Nanobody mutations against flagellar protein FliT

A tryptophan sits on a helix of our target, FliT from Paucidesulfovibrio, among leucines, glutamines and charged side chains. All structures and effects here are computed, with none measured in a laboratory.

Target: MSSALELLEQATCTAQEEMRLLREGDLDGAAELARRREFLVAESWRLRDESVEKRMLEALQRLQDLHQGIVGEARRQREDVRQELQQLQGKRKRSVAYGSQRRHPGAGMPRFVNRMG

Starting nanobody: QVQLQESGGGLVQAGGSLRLSCAASGTIFSPAFSGWYRQAPGKERELVASIGDRGSTNYADSVKGRFTISRDNAKNTVYLQMNSLKPEDTAVYYCAVLSFSGGAGLGFLLYWGQGTQVTVSS

A model of the two together, with the target as the first chain:
């Protein structure tokens, strides 16, 4: 297996681990793996030759398909966090005087909120 | 979003010629790969011809000498000239373009067209 194809296999494995970390809620870990995956893909293309371009494109297609799942999971995690914050804000709104609404992050509830694109 | 549209397919007699076009609906910056795939019923999709960012071309053995790929970067269009067509060339032909400009979070974008039918009668 050429080194370019080996790097793409590593990128695919990295994407699978990225998804696992997202499902566990480890958003910082998943983001680090995403950066590694992007580097592996870029490096693989730099090292390509004509004899492996077809196989590399097939691997890139599989990686893009995997990434669609990653994006969907990250979006789901973002929505879950947003809904949780809205419910906490709603509880604070009901205990605060009627007619005044502000977003109130819960005291003592540190949440990692991933950068939303 | 950028979409690829194939055209130029159809029904042709064996020995005939067709020219396929693949036009992008918008700008694809720095295409690293442009290519044509085909898929016959019940078979896996196979690469037919490709052209890279350095202009190098690659062809499946079954089409060498009969098919020619070219690209017009100003028009964001990829072409496949198909000569001496055979019944085994019958398939849906798909255009693909790879760009490393874009793809936030992924670092690349691979675009596919919807496909155009090529049917070669004997």
């Amino acid at each position: 297996m050429s080194s370019a194809l080996e790097l793409l296999e590593q990128a695919t494995c990295t994407a699978q681990e990225e998804m696992r970390l997202l499902r566990e809620g480890d958003l910082d870990g998943a983001a680090e793996l995403a950066r590694r995956r992007e580097f592996l893909v870029a490096e693989s293309w730099r090292l390509r030759d004509e004899s492996v371009e077809k196989r590399m494109l097939e691997a890139l297609q599989r990686l893009q398909d995997l990434h669609q799942g990653i994006v969907g999971e990250a979006r789901r995690q973002r929505e879950d966090v947003r809904q949780e914050l809205q419910q906490l804000q709603g509880k604070r709104k009901r205990s605060v005087a009627y007619g005044s609404q502000r977003r109130h992050p819960g005291a003592g509830m540190p949440r990692f909120v991933n950068r939303m694109g | 979003q950028v979409q690829l549209q194939e055209s130029g397919g159809g029904l042709v007699q064996a020995g005939g010629s067709l020219r396929l076009s693949c036009a992008a609906s918008g700008t694809i910056f720095s295409p690293a790969f442009s290519g044509w795939y085909r898929q016959a019923p019940g078979k896996e999709r196979e690469l037919v011809a490709s052209i890279g960012d350095r202009g190098s071309t690659n062809y499946a053995d079954s089409v060498k000498g009969r098919f020619t790929i070219s690209r017009d970067n100003a028009k964001n269009t990829v072409y496949l000239q198909m000569n001496s067509l055979k019944p085994e060339d019958t398939a849906v032909y798909y255009c693909a373009v790879l760009s490393f400009s874009g793809g936030a979070g992924l670092g690349f974008l691979l675009y596919w067209g919807q496909g155009t039918q090529v049917t070669v009668s004997s």

Numbering runs sequentially along each chain, without an antibody scheme. At the start, the binder's CDR1 loop rests on that tryptophan, target W45, while CDR2 lies beside target R48 and E50, and CDR3 spans W45 and the helix from L57 to H67. Each round mutates the parent sequence, the best binder so far.

Round 1. Problem: Are G105F and L110Q predicted to improve on the parent sequence? Solution: No, they are a large step backward, with no reliable pose. In the parent's CDR3, G105 makes a backbone hydrogen bond to target R37, while L110 packs against target L57 and Q61. Crowding or lost hydrophobic contact could be responsible.

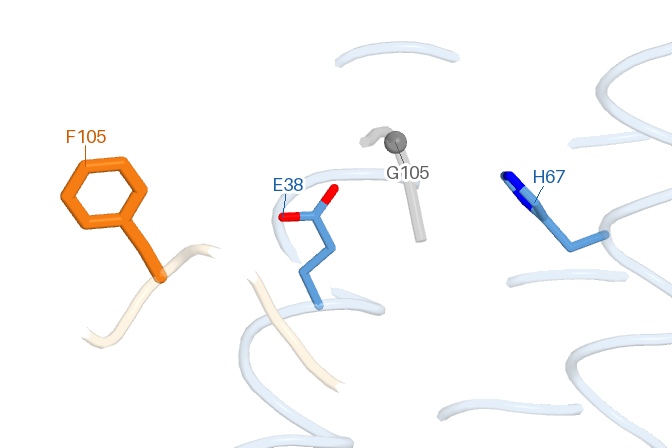
G105F laid onto the parent's pose near target E38 and H67, with old side chains gray, new ones orange and target residues blue. Throughout, dashed lines are the polar contacts of just the one model drawn; the discussion ignores those that don't recur across predictions.

Round 2. Problem: Which way does predicted affinity move with R54D and S101R? Solution: Upward. CDR2's R54 sits near target R48, positive against positive, whereas D54 only brushes it. Position 101 makes no steady contact either way, so relief of repulsion is the likelier cause. Both mutations carry forward.

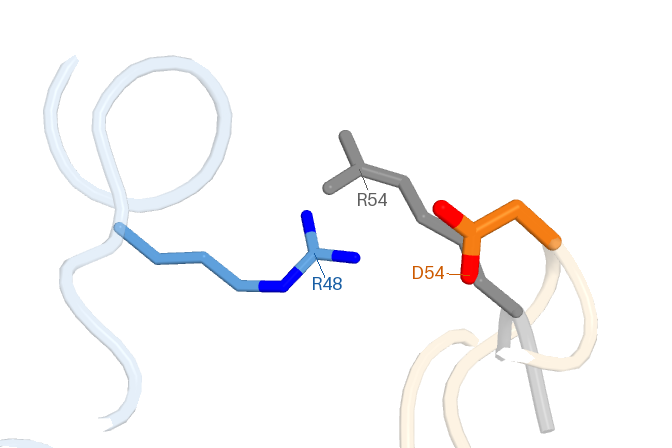
R54D beside target R48.

Round 3. Problem: If we swap in F33W and L109N, does the modelled hold change? Solution: Yes, it strengthens. In CDR1, W33 keeps phenylalanine's packing on target W45, E53 and L57 and adds a hydrogen bond to E53, plausibly the benefit. Position 109 still only grazes target Q64. Both mutations stay.

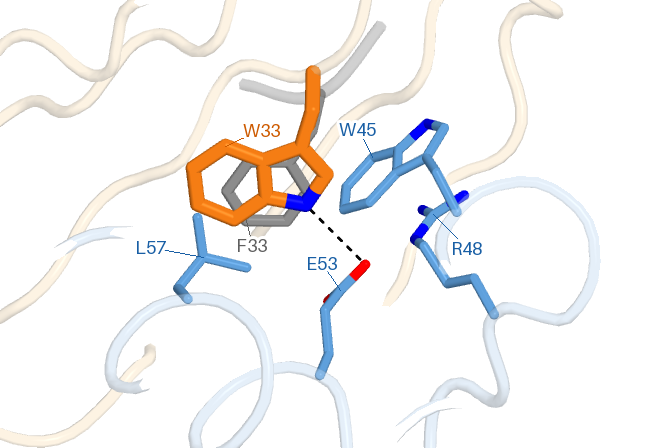
F33W among target W45, R48, E53 and L57.

Round 4. Problem: True or false: W33Y, G52Y and R101S weaken predicted binding. Solution: False; they tighten it. Y33 preserves tryptophan's contacts, and position 101 still has no steady partner. CDR2's Y52, replacing a glycine with no steady contact, packs against target W45 and R48 and hydrogen-bonds to E53. Any of the mutations may contribute, and this becomes the parent sequence.

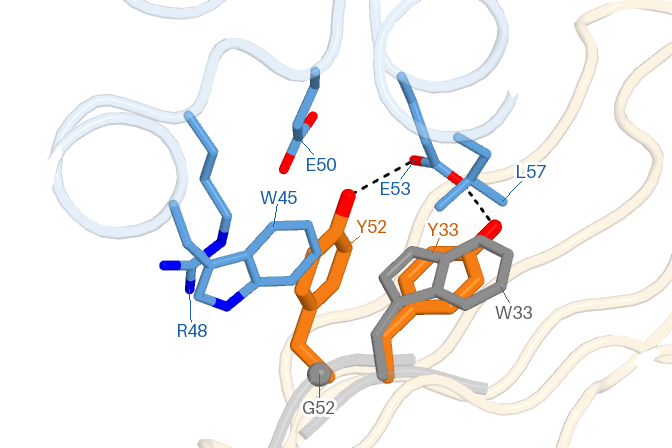
W33Y and G52Y with target W45, R48, E50, E53 and L57.

Round 5. Problem: Would you expect S50I, L106I and F108Y to improve on the parent? Solution: No, predicted binding falls sharply, and no dependable pose emerges. Isoleucine cannot replace the hydrogen bond from binder S50 to target E53. Binder F108 lies against target V41, L60, L63 and Q64, where a hydroxyl may be unwelcome, and L106's fit against Q64 and H67 may also suffer.

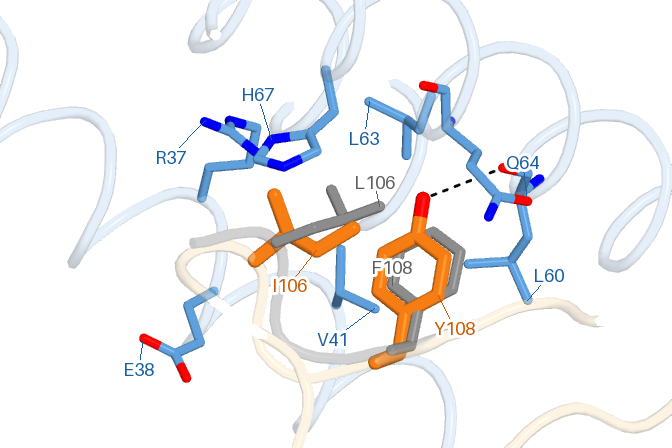
F108Y and L106I near target R37, E38, V41, L60, L63, Q64 and H67.

Round 6. Problem: Where does computed affinity go with L98M and F108L? Solution: Steeply downward. In CDR3, M98 retains leucine's contacts with target W45 and L60, but L108 keeps only L60, giving up V41, L63 and Q64. The smaller side chain probably leaves this mostly hydrophobic patch underfilled.

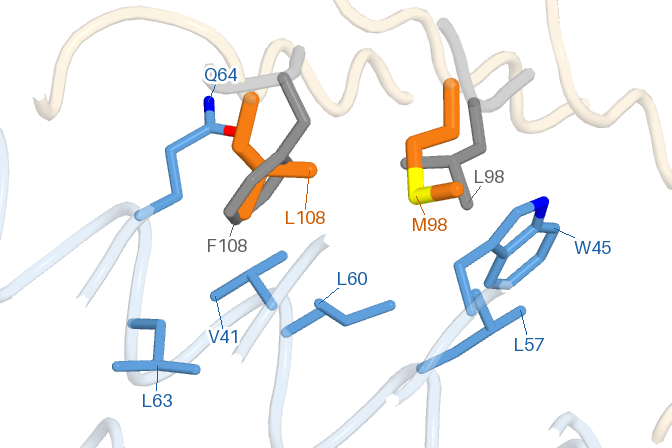
F108L and L98M with target V41, W45, L57, L60, L63 and Q64.

Round 7. Problem: With Y33F, Y52F and L98F, is the binder expected to hold differently? Solution: Yes, far more weakly. Packing largely persists, but removing both tyrosine hydroxyls removes their hydrogen bonds to target E53. That may leave its charge poorly satisfied, although the bulkier F98, still against target W45 and L60, could also cost something.

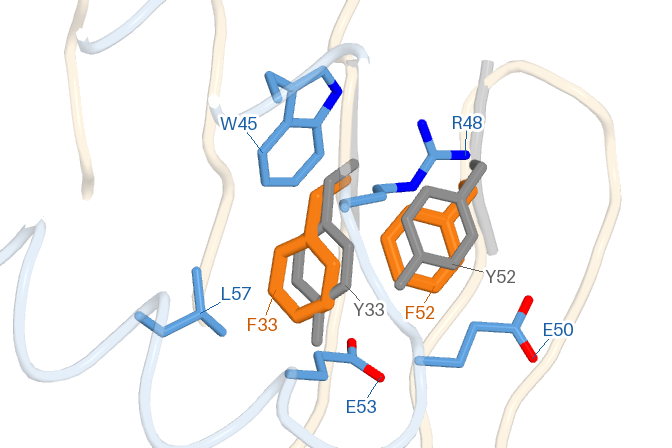
Y33F and Y52F around target W45, R48, E50, E53 and L57.

Round 8. Problem: True or false: G102S and A104S loosen modelled binding. Solution: False; it is roughly equal. In CDR3, position 102 has no steady partner and 104 merely skims target H67, before and after. The new hydroxyls seem to find little to do, and the parent stands.

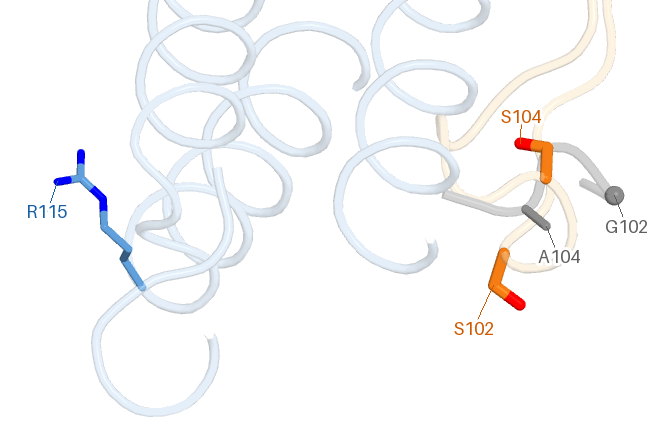
A104S and G102S with target R115.

Round 9. Problem: Are S30N and G102S a predicted improvement? Solution: No, they come out about even. Neither CDR1 position 30 nor position 102 engages the target steadily with either residue, so an unchanged result makes sense. Neither mutation is kept.

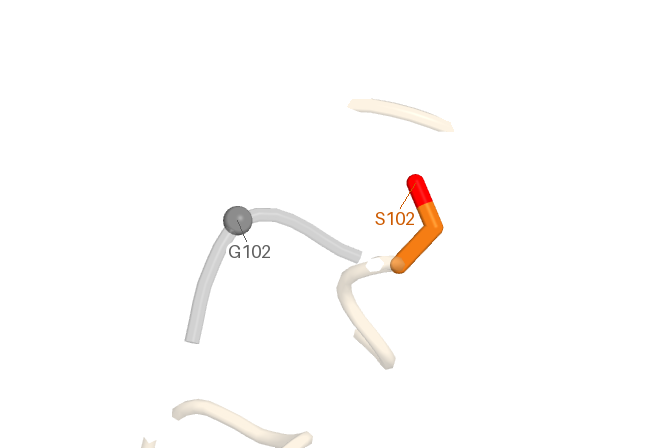
G102S with the old binder laid onto the new pose and no target residue close enough to draw.

Round 10. Problem: In which direction do Y52S, T57S and F100L push predicted affinity? Solution: Nowhere much, so the parent remains. S52 gives up tyrosine's packing and its bond to target E53, L100 still meets target W45, and position 57 stays marginal. New backbone hydrogen bonds from binder G103 and A104 to target H67 may compensate. Y52 thus appears replaceable in this combination.

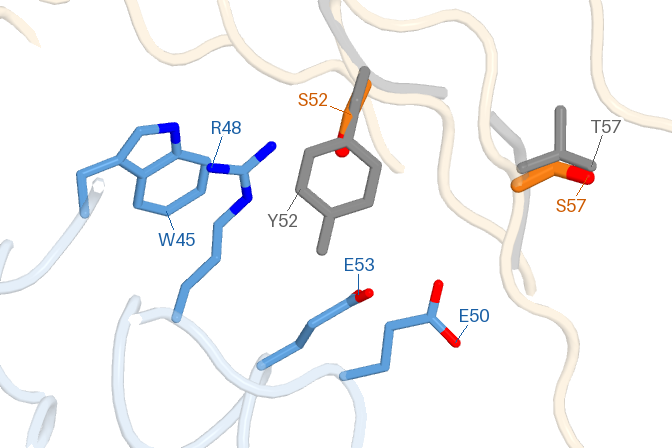
Y52S and T57S near target W45, R48, E50 and E53.

Round 11. Problem: If we introduce S50E, Y52H and N58R, does the computed grip change? Solution: Yes, it weakens greatly, leaving no trustworthy pose. All these CDR2 positions hydrogen-bond to target E53 in the parent. A glutamate at binder position 50 may repel that acid, but the causes cannot be separated.

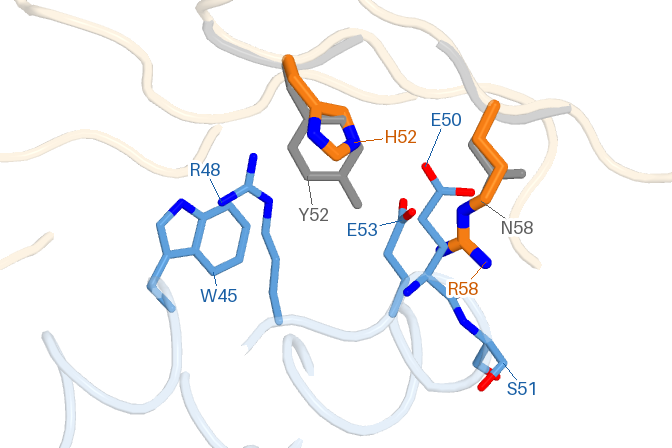
N58R and Y52H laid onto the parent's pose by target W45, R48, E50, S51 and E53.

Round 12. Problem: True or false: Y33R and L110Y reduce predicted affinity. Solution: True. R33 forms a salt bridge with target E53, and Y110 shifts from target L60 to L57 while keeping its backbone bond to Q64. Meanwhile, framework Y37 loses target K54 and L57, and framework E44 loses its salt bridge to K54. These losses may outweigh the new charge pair.

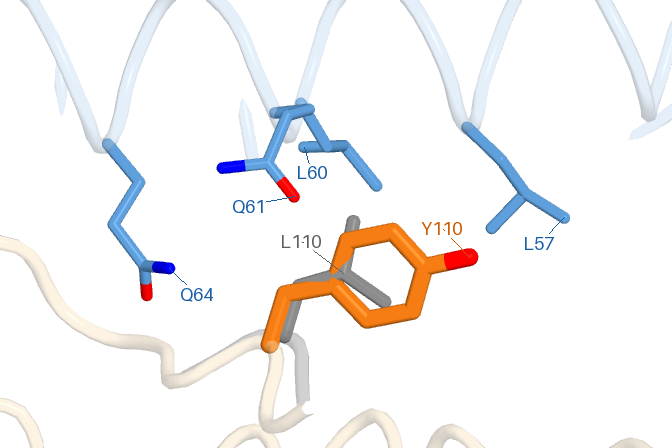
L110Y against target L57, L60, Q61 and Q64.

Round 13. Problem: Do N58E and G107A improve on the parent in the prediction? Solution: No, they are a major setback. Binder E58 loses asparagine's hydrogen bond to target E53 and puts negative charge beside target E50. That seems a likelier cause than A107, which packs against target E38 where glycine scarcely reached.

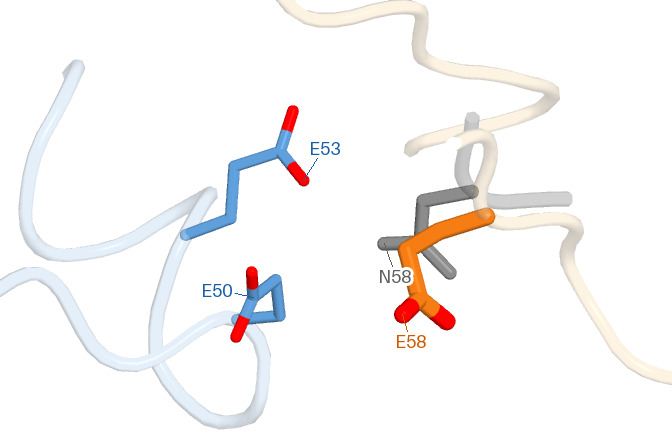
N58E beside target E50 and E53.

Round 14. Problem: Which way does modelled affinity move with G105R and G107N? Solution: It stays about level, and the parent is retained. R105 loses the backbone bond to target R37, while N107 packs against target E38 and hydrogen-bonds to its backbone. Loss and gain may cancel; neither position seems strictly to require glycine.

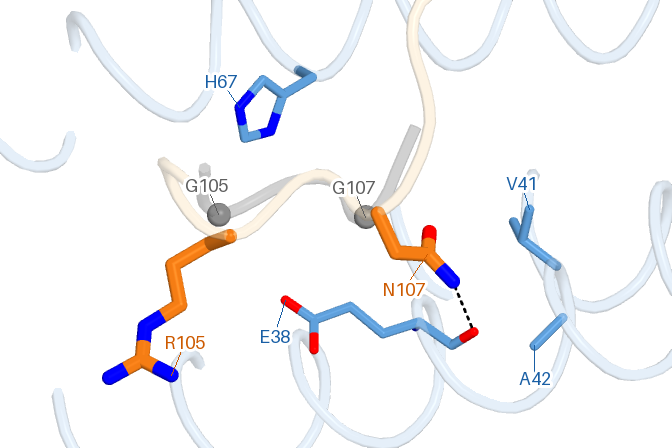
G105R and G107N near target E38, V41, A42 and H67.

Round 15. Problem: Does swapping in Y33H and F108W alter the predicted hold? Solution: Yes, it slips badly. H33 still bonds to target E53 but no longer reaches L57. W108 keeps phenylalanine's partners, yet binder G105 loses target R37 and binder L110 loses target L60, suggesting that the larger ring displaces CDR3.

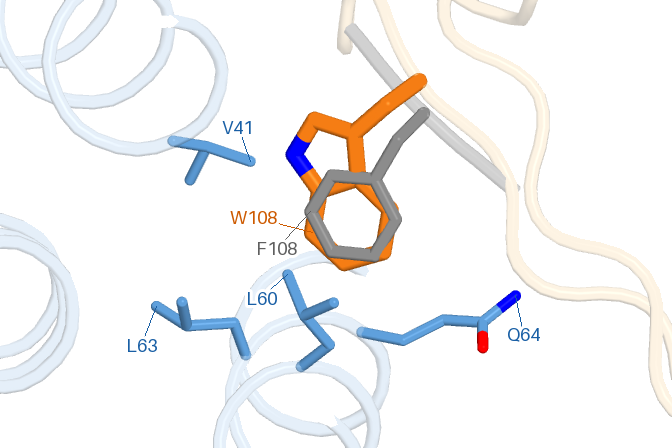
F108W against target V41, L60, L63 and Q64.

Round 16. Problem: True or false: S50Y, F100V and G107H lower computed affinity. Solution: True, by a wide margin, and the pose is uncertain. Tyrosine may not fit where serine bonds to target E53, valine may cover target W45 poorly, and histidine may crowd target E38. Without a pose, these remain guesses.

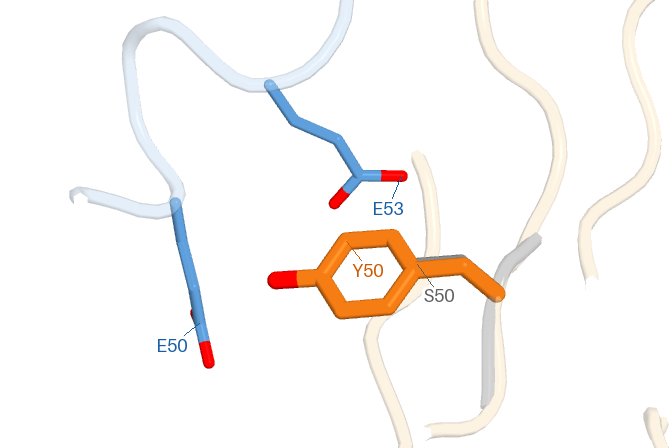
S50Y laid onto the parent's pose near target E50 and E53.

Round 17. Problem: Are G107A and L110K predicted to beat the parent? Solution: No, they fall far behind, with no convincing pose. Lysine brings charge where L110 packs against target L60 and Q61, a plausible penalty. However, G107A, beside target E38, also appears in round 13's decline and cannot be cleared.

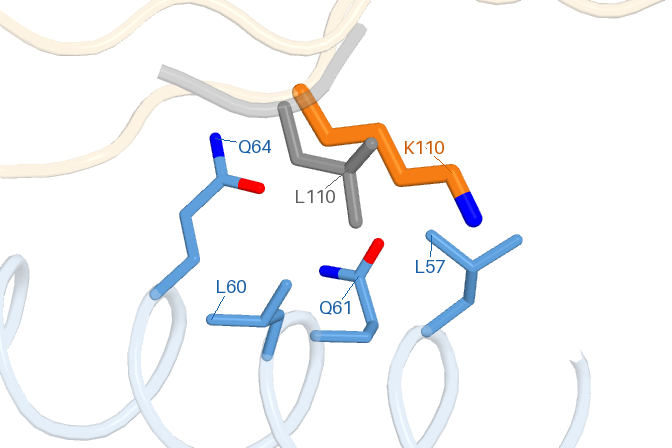
L110K with target L57, L60, Q61 and Q64.

Round 18. Problem: Where do Y33F and S50H take predicted affinity? Solution: Downward. Binder H50 preserves serine's hydrogen bond to target E53 and adds packing, but F33 cannot make tyrosine's bond, and binder N58 loses its own. A thinner network around E53 probably explains the decline.

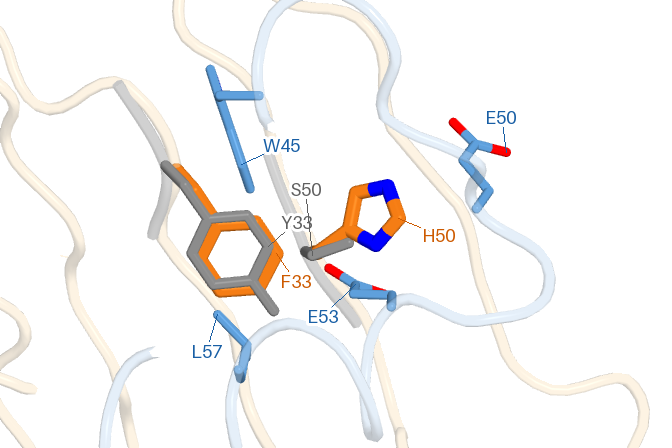
Y33F and S50H among target W45, E50, E53 and L57.

The best design comes from round 4 and carries F33Y, G52Y, R54D and L109N. It has a confidently modelled interface and is predicted to bind far better than the start.

Final nanobody: QVQLQESGGGLVQAGGSLRLSCAASGTIFSPAYSGWYRQAPGKERELVASIYDDGSTNYADSVKGRFTISRDNAKNTVYLQMNSLKPEDTAVYYCAVLSFSGGAGLGFNLYWGQGTQVTVSS

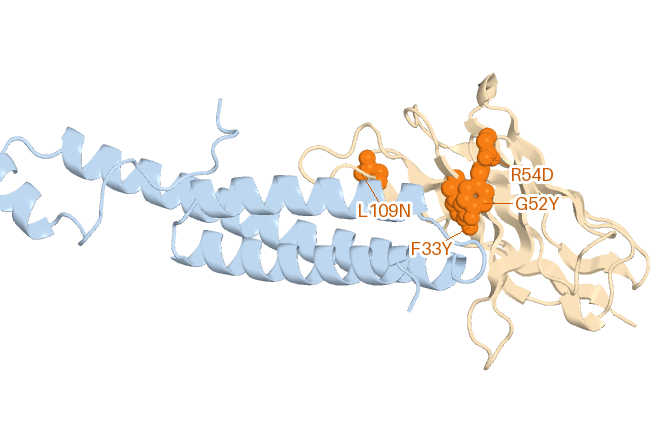
The final complex, with the target pale blue, the binder pale orange and side chains that differ from the start as orange spheres.

What does this target want? The predictions favor hydrogen-bond donors around its E53, supplied by binder Y33, S50, N58 and the more replaceable Y52. Position 33 does best with a large aromatic donor that also reaches target W45 and L57. Hydrophobic side chains at binder 98 and 100 cover W45, while phenylalanine at 108 and leucine at 110 suit the patch around target L60.

The predictions argue against positive charge at binder 54 near target R48, acids at binder 50 or 58, bulk at 50, resizing F108, and polar replacements for L110. Binder positions 30, 102 and 104 seem to tolerate small polar residues. Because the mutations come in groups, each single-position preference remains an inference.